User: The target is an ApeI dehydratase-like domain-containing protein from Francisellaceae, possibly just one domain of it. Where does this minibinder sit?

Target sequence: MIKHYPEIISVEKYSAKEVTLKFMVLPEYEGFQGHFVEQPIFPGVGQIDLVIKSSCEQFQLDPYQFCDIPQIKFMKIILPNDCLALNLIQENNAISFKFYIKEQIVSQGKIKYV

Starting binder: MTREERRAWYREKVLLLFRLMRGKGERDPEKITAFFAKLFGDVEDPEKGLEEFLKSPEFQEIKEEALEEFLEEEKRRKAAQ

Modelled complex:
Amino acid sequence: MIKHYPEIISVEKYSAKEVTLKFMVLPEYEGFQGHFVEQPIFPGVGQIDLVIKSSCEQFQLDPYQFCDIPQIKFMKIILPNDCLALNLIQENNAISFKFYIKEQIVSQGKIKYV
Amino acid sequence: MTREERRAWYREKVLLLFRLMRGKGERDPEKITAFFAKLFGDVEDPEKGLEEFLKSPEFQEIKEEALEEFLEEEKRRKAAQ
């Protein structure tokens, strides 16, 4: 069955402004249903969607508030069955995010909201 | 995933990207296309099939539909201010 978002394994809050969520990125995740790739890859737009969803749930934000990505960098691909950690830091009307696999950063950026 | 479900997924993601472009103020179609290609593409190896789809008439139609929906959202948001 196709899943709209990766499955949450855990949530660890470090403060009111910082949290790490862990996900199991199962093959059933909707973003892996890419029809144009031999190797399914968790696409950047899916990663951004997950950051926004997680930020809204953790920091009580509305998805429509997000209006700019001043920084985004994808360093390594994310594959089915990866265990993915997402660190979110809320500051100055922005979310700074970092994705990790086995403590190695695989993507990072900043998304602004109003 | 059916063809229709895939098309809807792409439209939903394009709508998301239009919302995220509000702060950039960008109006140049080529820069907008490059932004979309970056976020739909792969960090190391953009698939030739994906790149061709992103330039296709089908994807252009999806972008136009998402843009229309985005503009309607903005109209409603401004009316509520």
């Amino acid at each position: 069955m196709i899943k709209h978002y990766p499955e949450i394994i855990s949530v660890e809050k470090y403060s009111a402004k910082e949290v790490t969520l862990k996900f199991m990125v199962l093959p059933e995740y909707e973003g892996f249903q890419g029809h144009f790739v031999e190797q399914p890859i968790f696409p950047g737009v899916g990663q951004i969607d997950l950051v926004i969803k997680s930020s809204c749930e953790q920091f009580q934000l509305d998805p429509y508030q997000f209006c700019d990505i001043p920084q985004i960098k994808f360093m390594k691909i994310i594959l089915p069955n990866d265990c993915l950690a997402l660190n979110l830091i809320q500051e100055n009307n922005a979310i700074s995010f970092k994705f990790y696999i086995k403590e190695q950063i695989v993507s990072q950026g900043k998304i602004k909201y109003v | 995933m059916t063809r229709e479900e895939r098309r809807a997924w792409y439209r939903e993601k394009v709508l998301l990207l239009f919302r995220l472009m509000r702060g950039k103020g960008e109006r140049d179609p080529e820069k907008i296309t490059a932004f979309f290609a970056k976020l739909f593409g792969d960090v190391e190896d953009p698939e030739k099939g994906l790149e061709e789809f992103l330039k296709s008439p089908e994807f252009q139609e999806i972008k136009e539909e998402a843009l229309e929906e985005f503009l309607e959202e903005e109209k409603r948001r401004k009316a509520a201010q």

Expert: It covers the target's helical Gly44, Val45 and Asp49, loops around Phe36 and Ile69, and a strand bearing Ile72 and Phe74. Every structure and binding outcome here is a computational prediction, not a measurement. Replacements are always in the binder, and each variant is compared with the template, the best design so far.

User: What do Arg6Phe, Lys13Leu, Phe40Leu and Glu74Asp do?

Expert: Arg6 rests on target His35 and Phe36, Lys13 forms a salt bridge with target Asp49, both Lys13 and Phe40 touch target Val45, and Glu74 grazes target Tyr64. The set is predicted to be very harmful, leaving no reliable pose. Losing the salt bridge may contribute.

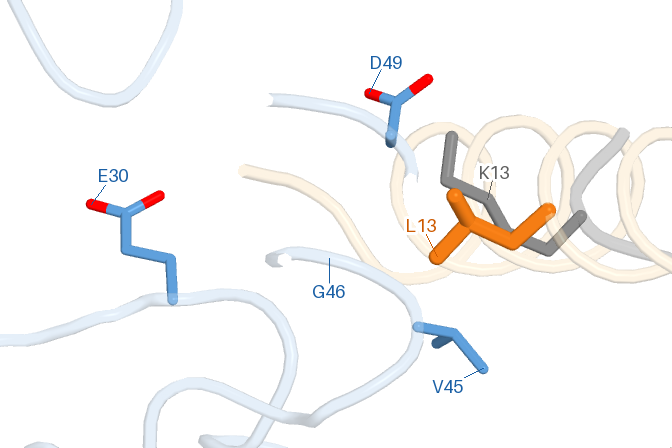
Lys13Leu near target Val45 and Asp49, with the old side chain gray, the new one orange and target residues blue. Throughout, dashed lines are the polar contacts of just the one model drawn; only those that persist from model to model count as bonds in the text.

User: And Lys13Phe, Met21Tyr, Gly23His and Glu47Gln?

Expert: Lys13 pairs with target Asp49, Met21 brushes target Cys67, Gly23 hydrogen-bonds to that cysteine's backbone, and Glu47 touches target Val37. This variant is predicted to be harmful, and its placement is uncertain. Like leucine, phenylalanine offers the aspartate no polar partner, a possible cause.

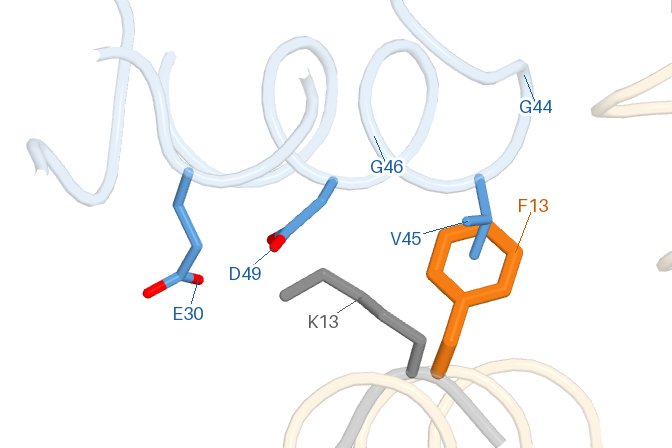
Lys13Phe, laid onto the template's pose, near target Val45 and Asp49.

User: What about Arg6Met, Leu39Ala, Asp42Gly and Glu44Asp?

Expert: Arg6 meets target His35 and Phe36. Leu39 contacts target Val45 and Phe74, with backbone hydrogen bonds to Gly44 and Val45. Both acidic residues barely reach the target. Together the replacements are predicted to be helpful, and all enter the template. Ala39 keeps the backbone bonds, Met6 lies along target Gln33 to His35, and Asp44 bonds to target Phe74's backbone. Smaller residues at 39 and 42 may let the binder settle closer.

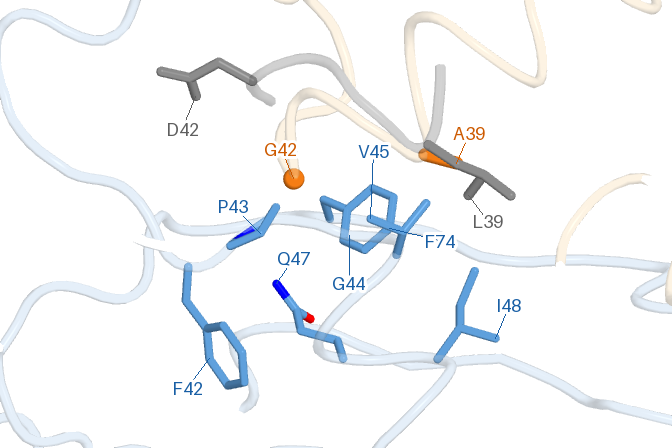
Leu39Ala and Asp42Gly near target Gly44, Val45 and Phe74.

User: How do Phe35Asn, Val43Arg and Glu47Arg fare?

Expert: Phe35 leans on target Ile69, while Val43 and Glu47 make only glancing contacts. The variant is predicted to be harmless but no better, so the template stays. Arg47 reaches target Phe36, Gln39 and Ile41, perhaps offsetting the lost Phe35 contact and two lost bonds to the target's backbone.

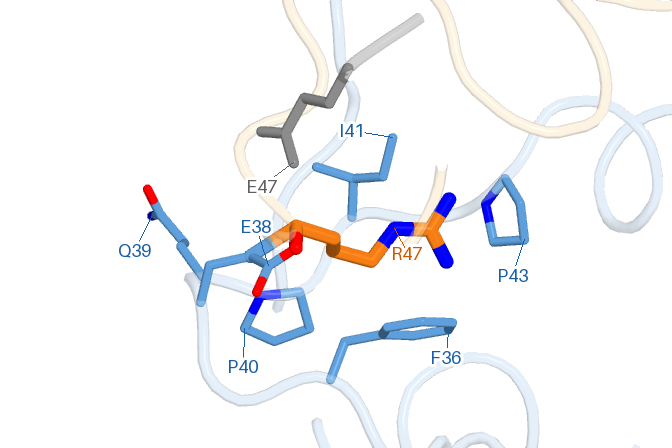
Glu47Arg near target Phe36, Gln39 and Ile41, with the old binder laid onto the new pose.

User: Gly23Glu with Phe53Tyr?

Expert: Gly23 bonds to target Cys67, and Phe53 touches target Phe36. The pair is predicted to be harmless, and the template stands. Both contacts survive, which may explain the tolerance even with Glu23 near the like-charged target Asp68.

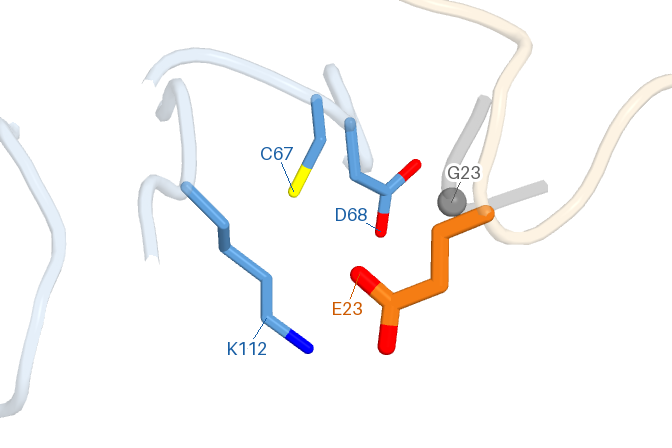
Gly23Glu beside target Cys67 and Asp68.

User: What happens with Met6Arg, Asp45Glu and Lys75Ala?

Expert: Only Met6 has steady contacts, along target Gln33 to His35. These replacements are also predicted to be harmless, and are not kept. Arg6 touches only target Gly34, suggesting that methionine was not essential to the earlier gain.

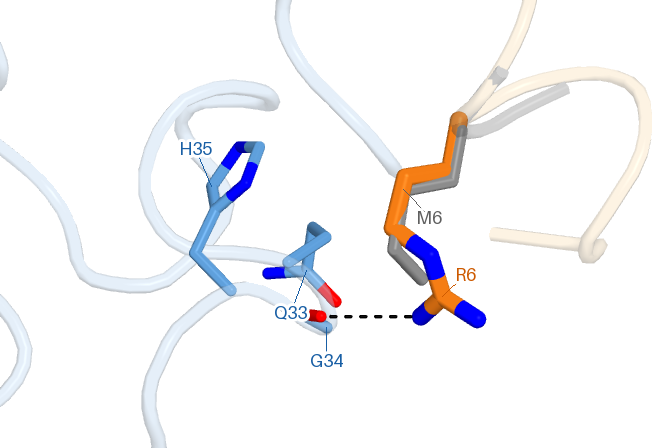
Met6Arg beside target Gln33, Gly34 and His35.

User: And Trp9Asn, Val43Met and Phe53Leu?

Expert: Trp9 covers target Glu30, Gly31, Pro43 and Val45, and hydrogen-bonds to Glu30. Val43 grazes target Phe74 and Ile77, and Phe53 meets target Phe36. The predicted effect is harmful. Asn9 scarcely reaches target Glu30, and Leu53 shifts to target His35. Losing tryptophan's broad ring is a plausible cause.

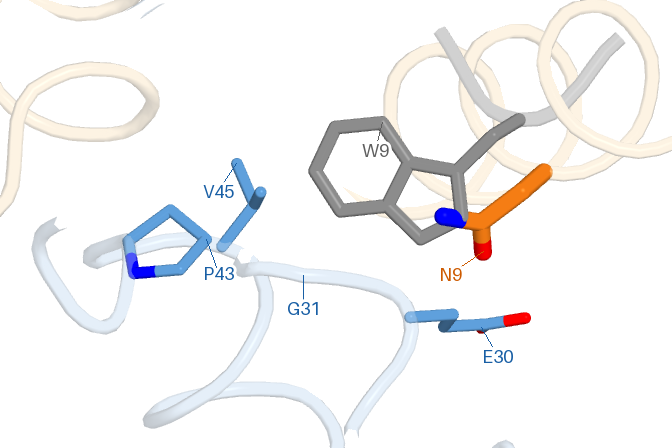
Trp9Asn near target Glu30, Gly31, Pro43 and Val45.

User: What of Glu12Ser, Leu20Pro and Ala39Leu?

Expert: Glu12 sits near the like-charged target Glu30, Leu20 nestles against target Ile52, Phe66 and Ile111, and Ala39 makes its backbone bonds. The combination is predicted to be harmful. Leu39 keeps those bonds and adds hydrophobic contacts, but Pro20 trades leucine's three partners for target Ile69. Proline may also distort the first helix.

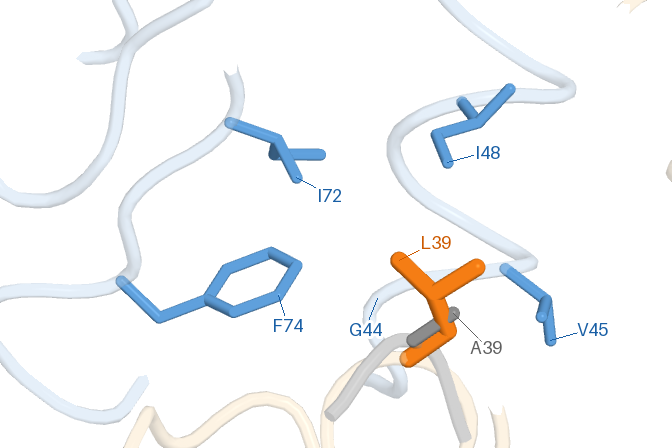
Ala39Leu near target Val45, Ile48, Ile72 and Phe74.

User: How about Arg19Leu, Leu20Ile and Phe40Pro?

Expert: Arg19 lies against target Tyr64, Leu20 occupies its hydrophobic patch, and Phe40 touches target Val45. These too are predicted to be harmful. Leu19 retains its contact, but Ile20 shifts to target Ile69 and Pro40 to target Ile77. The patch may need leucine's shape, though proline could equally disturb the second helix.

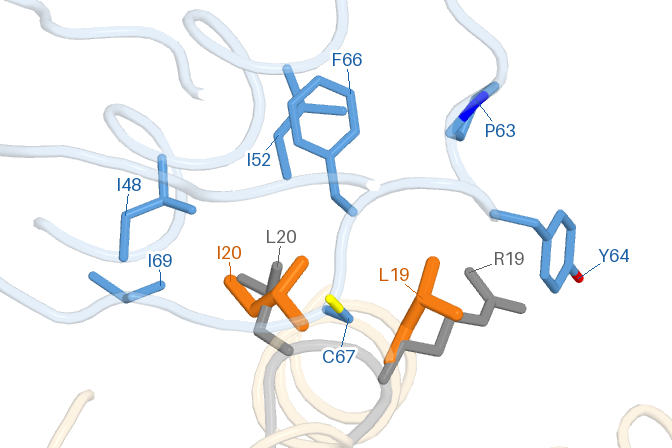
Leu20Ile and Arg19Leu near target Ile52, Tyr64, Phe66 and Ile69.

User: Met1Lys, Met6Lys and Trp9Asn?

Expert: Met1 touches target Glu30 and Gln33, Met6 follows the adjoining loop, and Trp9 spans target Glu30 to Val45. The trio is predicted to be harmful. Lys6 and Asn9 rest only on target Gly34. A second setback involving Asn9 strengthens the case for tryptophan without isolating it.

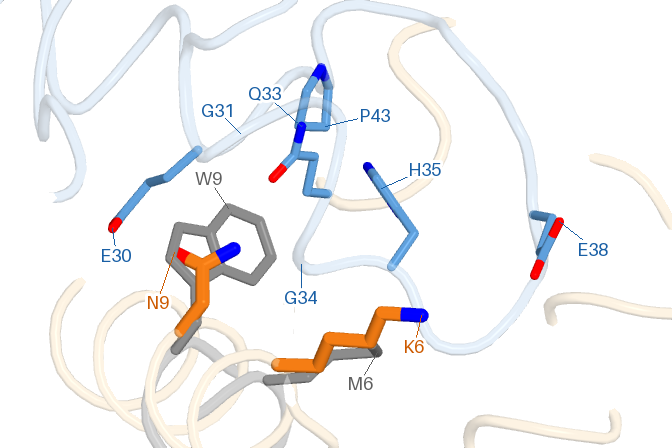
Trp9Asn and Met6Lys near target Glu30, Gly34 and Pro43.

User: What do Lys13Tyr, Arg22Lys and Lys24Arg bring?

Expert: Lys13 contacts target Val45 and Asp49, and Arg22 bonds to the backbone of target Tyr64 and Phe66. Lys24 pairs with target Asp68 and bonds to Ile69's backbone. This set is predicted to be helpful and is carried forward. Tyr13 presses against target Val45 and hydrogen-bonds to Asp49, Lys22 only brushes target Cys67, and Arg24 keeps the backbone bond without the salt bridge. Tyrosine may suit this mixed surface by combining a nonpolar ring with the hydrogen-bond donor that leucine and phenylalanine lack.

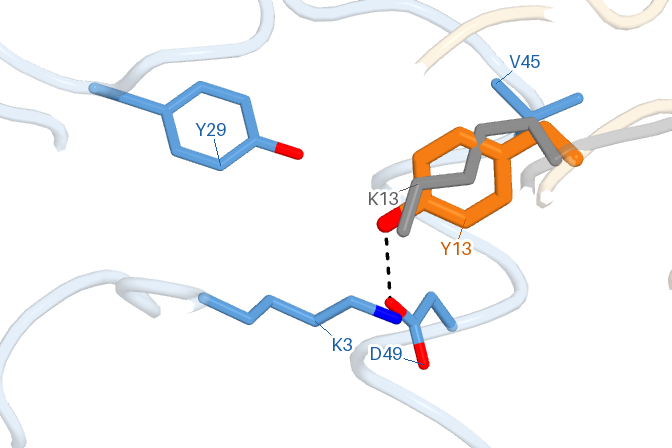
Lys13Tyr beside target Val45 and Asp49.

User: And Glu5Arg, Arg24Leu and Ala39Lys?

Expert: Glu5 grazes target Met1, Arg24 bonds to target Ile69, and Ala39 to target Gly44 and Val45. The variant is predicted to be severely harmful, with no dependable pose. Leucine cannot supply arginine's side-chain bond, and lysine may bring charge into a tight, nonpolar spot.

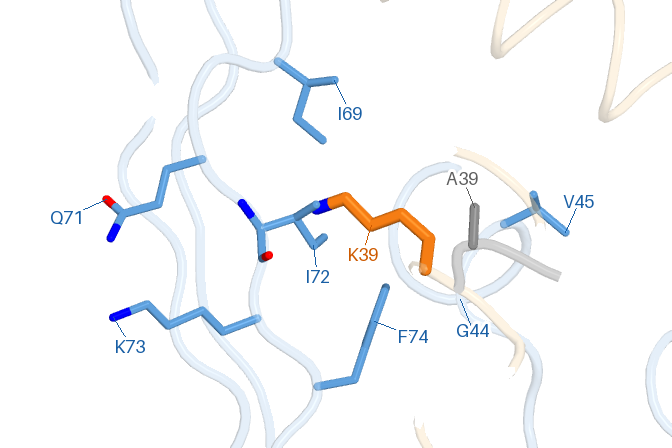
Ala39Lys, laid onto the template's pose, near target Gly44, Val45 and Phe74.

User: What about Glu47Ser and Gly49Glu?

Expert: Glu47 touches target Val37, and Gly49 has no steady contact. Predicted to be helpful, the pair joins the template. Ser47 makes no lasting contact and Glu49 just skims target Val37 and Glu38, so the contacts do not explain the gain. Replacing glycine might steady the third helix.

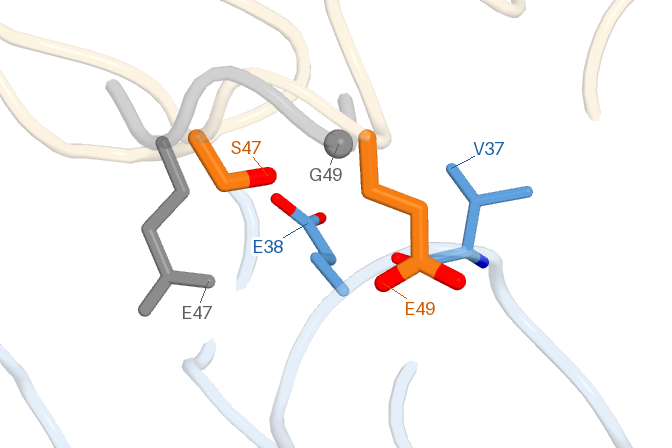
Glu47Ser and Gly49Glu near target Val37 and Glu38.

User: Leu20Ala, Val43Met and Phe59Tyr?

Expert: Leu20 now sits among target Phe66, Ile69 and Ile111, Val43 touches target Ile41, and Phe59 has no steady target contact. The result is predicted to be very harmful, and no trustworthy pose emerges. Alanine probably leaves the hydrophobic patch underfilled.

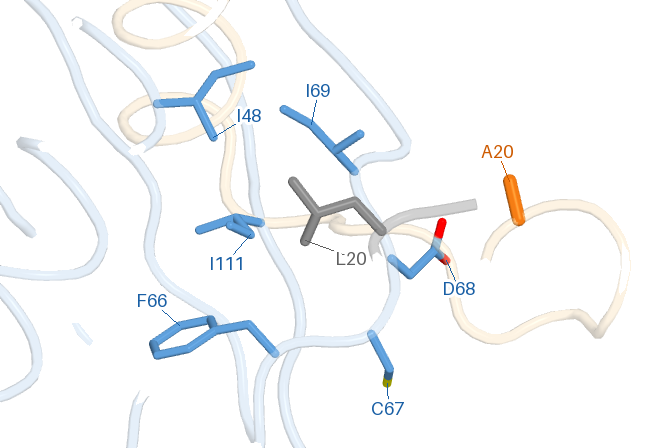
Leu20Ala, laid onto the template's pose, near target Phe66, Ile69 and Ile111.

User: How do Arg19Lys, Phe35Tyr, Gly41Ala and Glu49Ala compare?

Expert: Arg19 meets target Tyr64 and Phe35 meets target Ile69. Gly41 grazes target Ile41 and Gly44, and Glu49 skims target Val37 and Glu38. The group is predicted to be highly harmful. With no reliable pose, the cause is unclear.

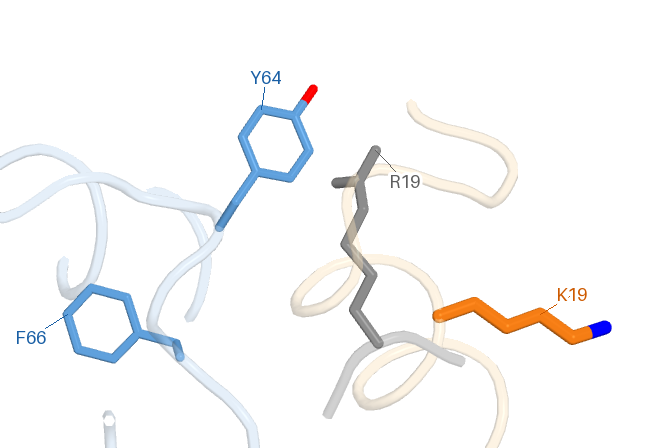
Arg19Lys near target Tyr64 and Phe66.

User: And Glu5Ile, Ala8Lys, Gly41Leu and Glu73Asp?

Expert: Glu5 and Ala8 lack steady contacts, Gly41 lies near target Ile41 and Gly44, and Glu73 brushes target Tyr64. This variant is predicted to be very harmful. Leu41 adds only faint contacts, while binder Trp9 loses target Val45 and binder Tyr13 loses its bond to target Asp49. A side chain at 41 may disturb the fit, as alanine might have.

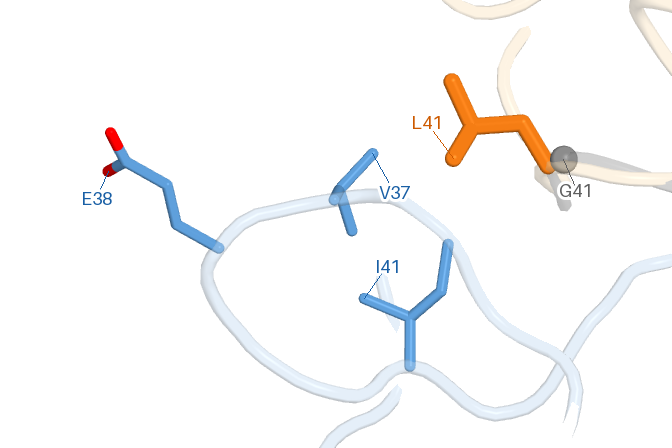
Gly41Leu near target Val37, Glu38 and Ile41.

User: What follows from Ala39Asn, Phe40His and Glu73Asp?

Expert: Ala39 bonds to target Gly44 and Val45, Phe40 rests on that valine, and Glu73 barely meets target Tyr64. The replacements are predicted to be strongly harmful. Asn39 touches target Phe74 but loses both backbone bonds, and His40 leaves the valine. Polar side chains seem poorly suited here.

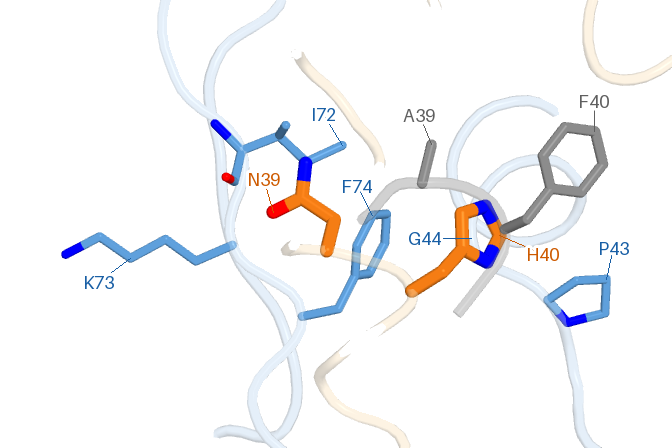
Ala39Asn and Phe40His near target Gly44 and Phe74, with the old binder laid onto the new pose.

User: Which design is best overall?

Expert: The template completed by Glu47Ser and Gly49Glu, which also carries Arg6Met, Lys13Tyr, Arg22Lys, Lys24Arg, Leu39Ala, Asp42Gly and Glu44Asp. It is predicted to be far better than the start, with a confidently modelled interface.

Final binder: MTREEMRAWYREYVLLLFRLMKGRGERDPEKITAFFAKAFGGVDDPSKELEEFLKSPEFQEIKEEALEEFLEEEKRRKAAQ

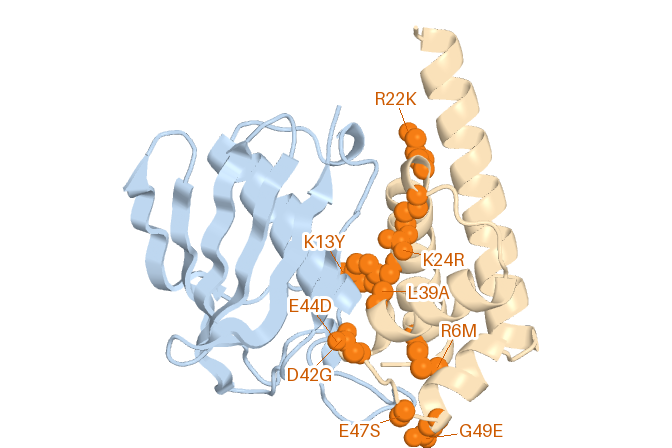
The final complex, with the target pale blue, the binder pale orange and side chains that differ from the start as orange spheres.

User: What does this target want from a binder?

Expert: The predictions favor surrounding target Val45 with the binder's Trp9, Tyr13 and Phe40, with position 13 also offering a polar partner to target Asp49. They favor leucine at 20 against target Phe66, Ile69 and Ile111, a basic residue at 24 to bond to target Ile69's backbone, and a small residue at 39 whose backbone bonds to target Gly44 and Val45.

They disfavor shrinking Trp9, reshaping Leu20, purely hydrophobic residues at 13, polar ones at 39 or 40, proline in the contacting helices, and replacing Gly41. Because every variant combines replacements, each preference remains an inference.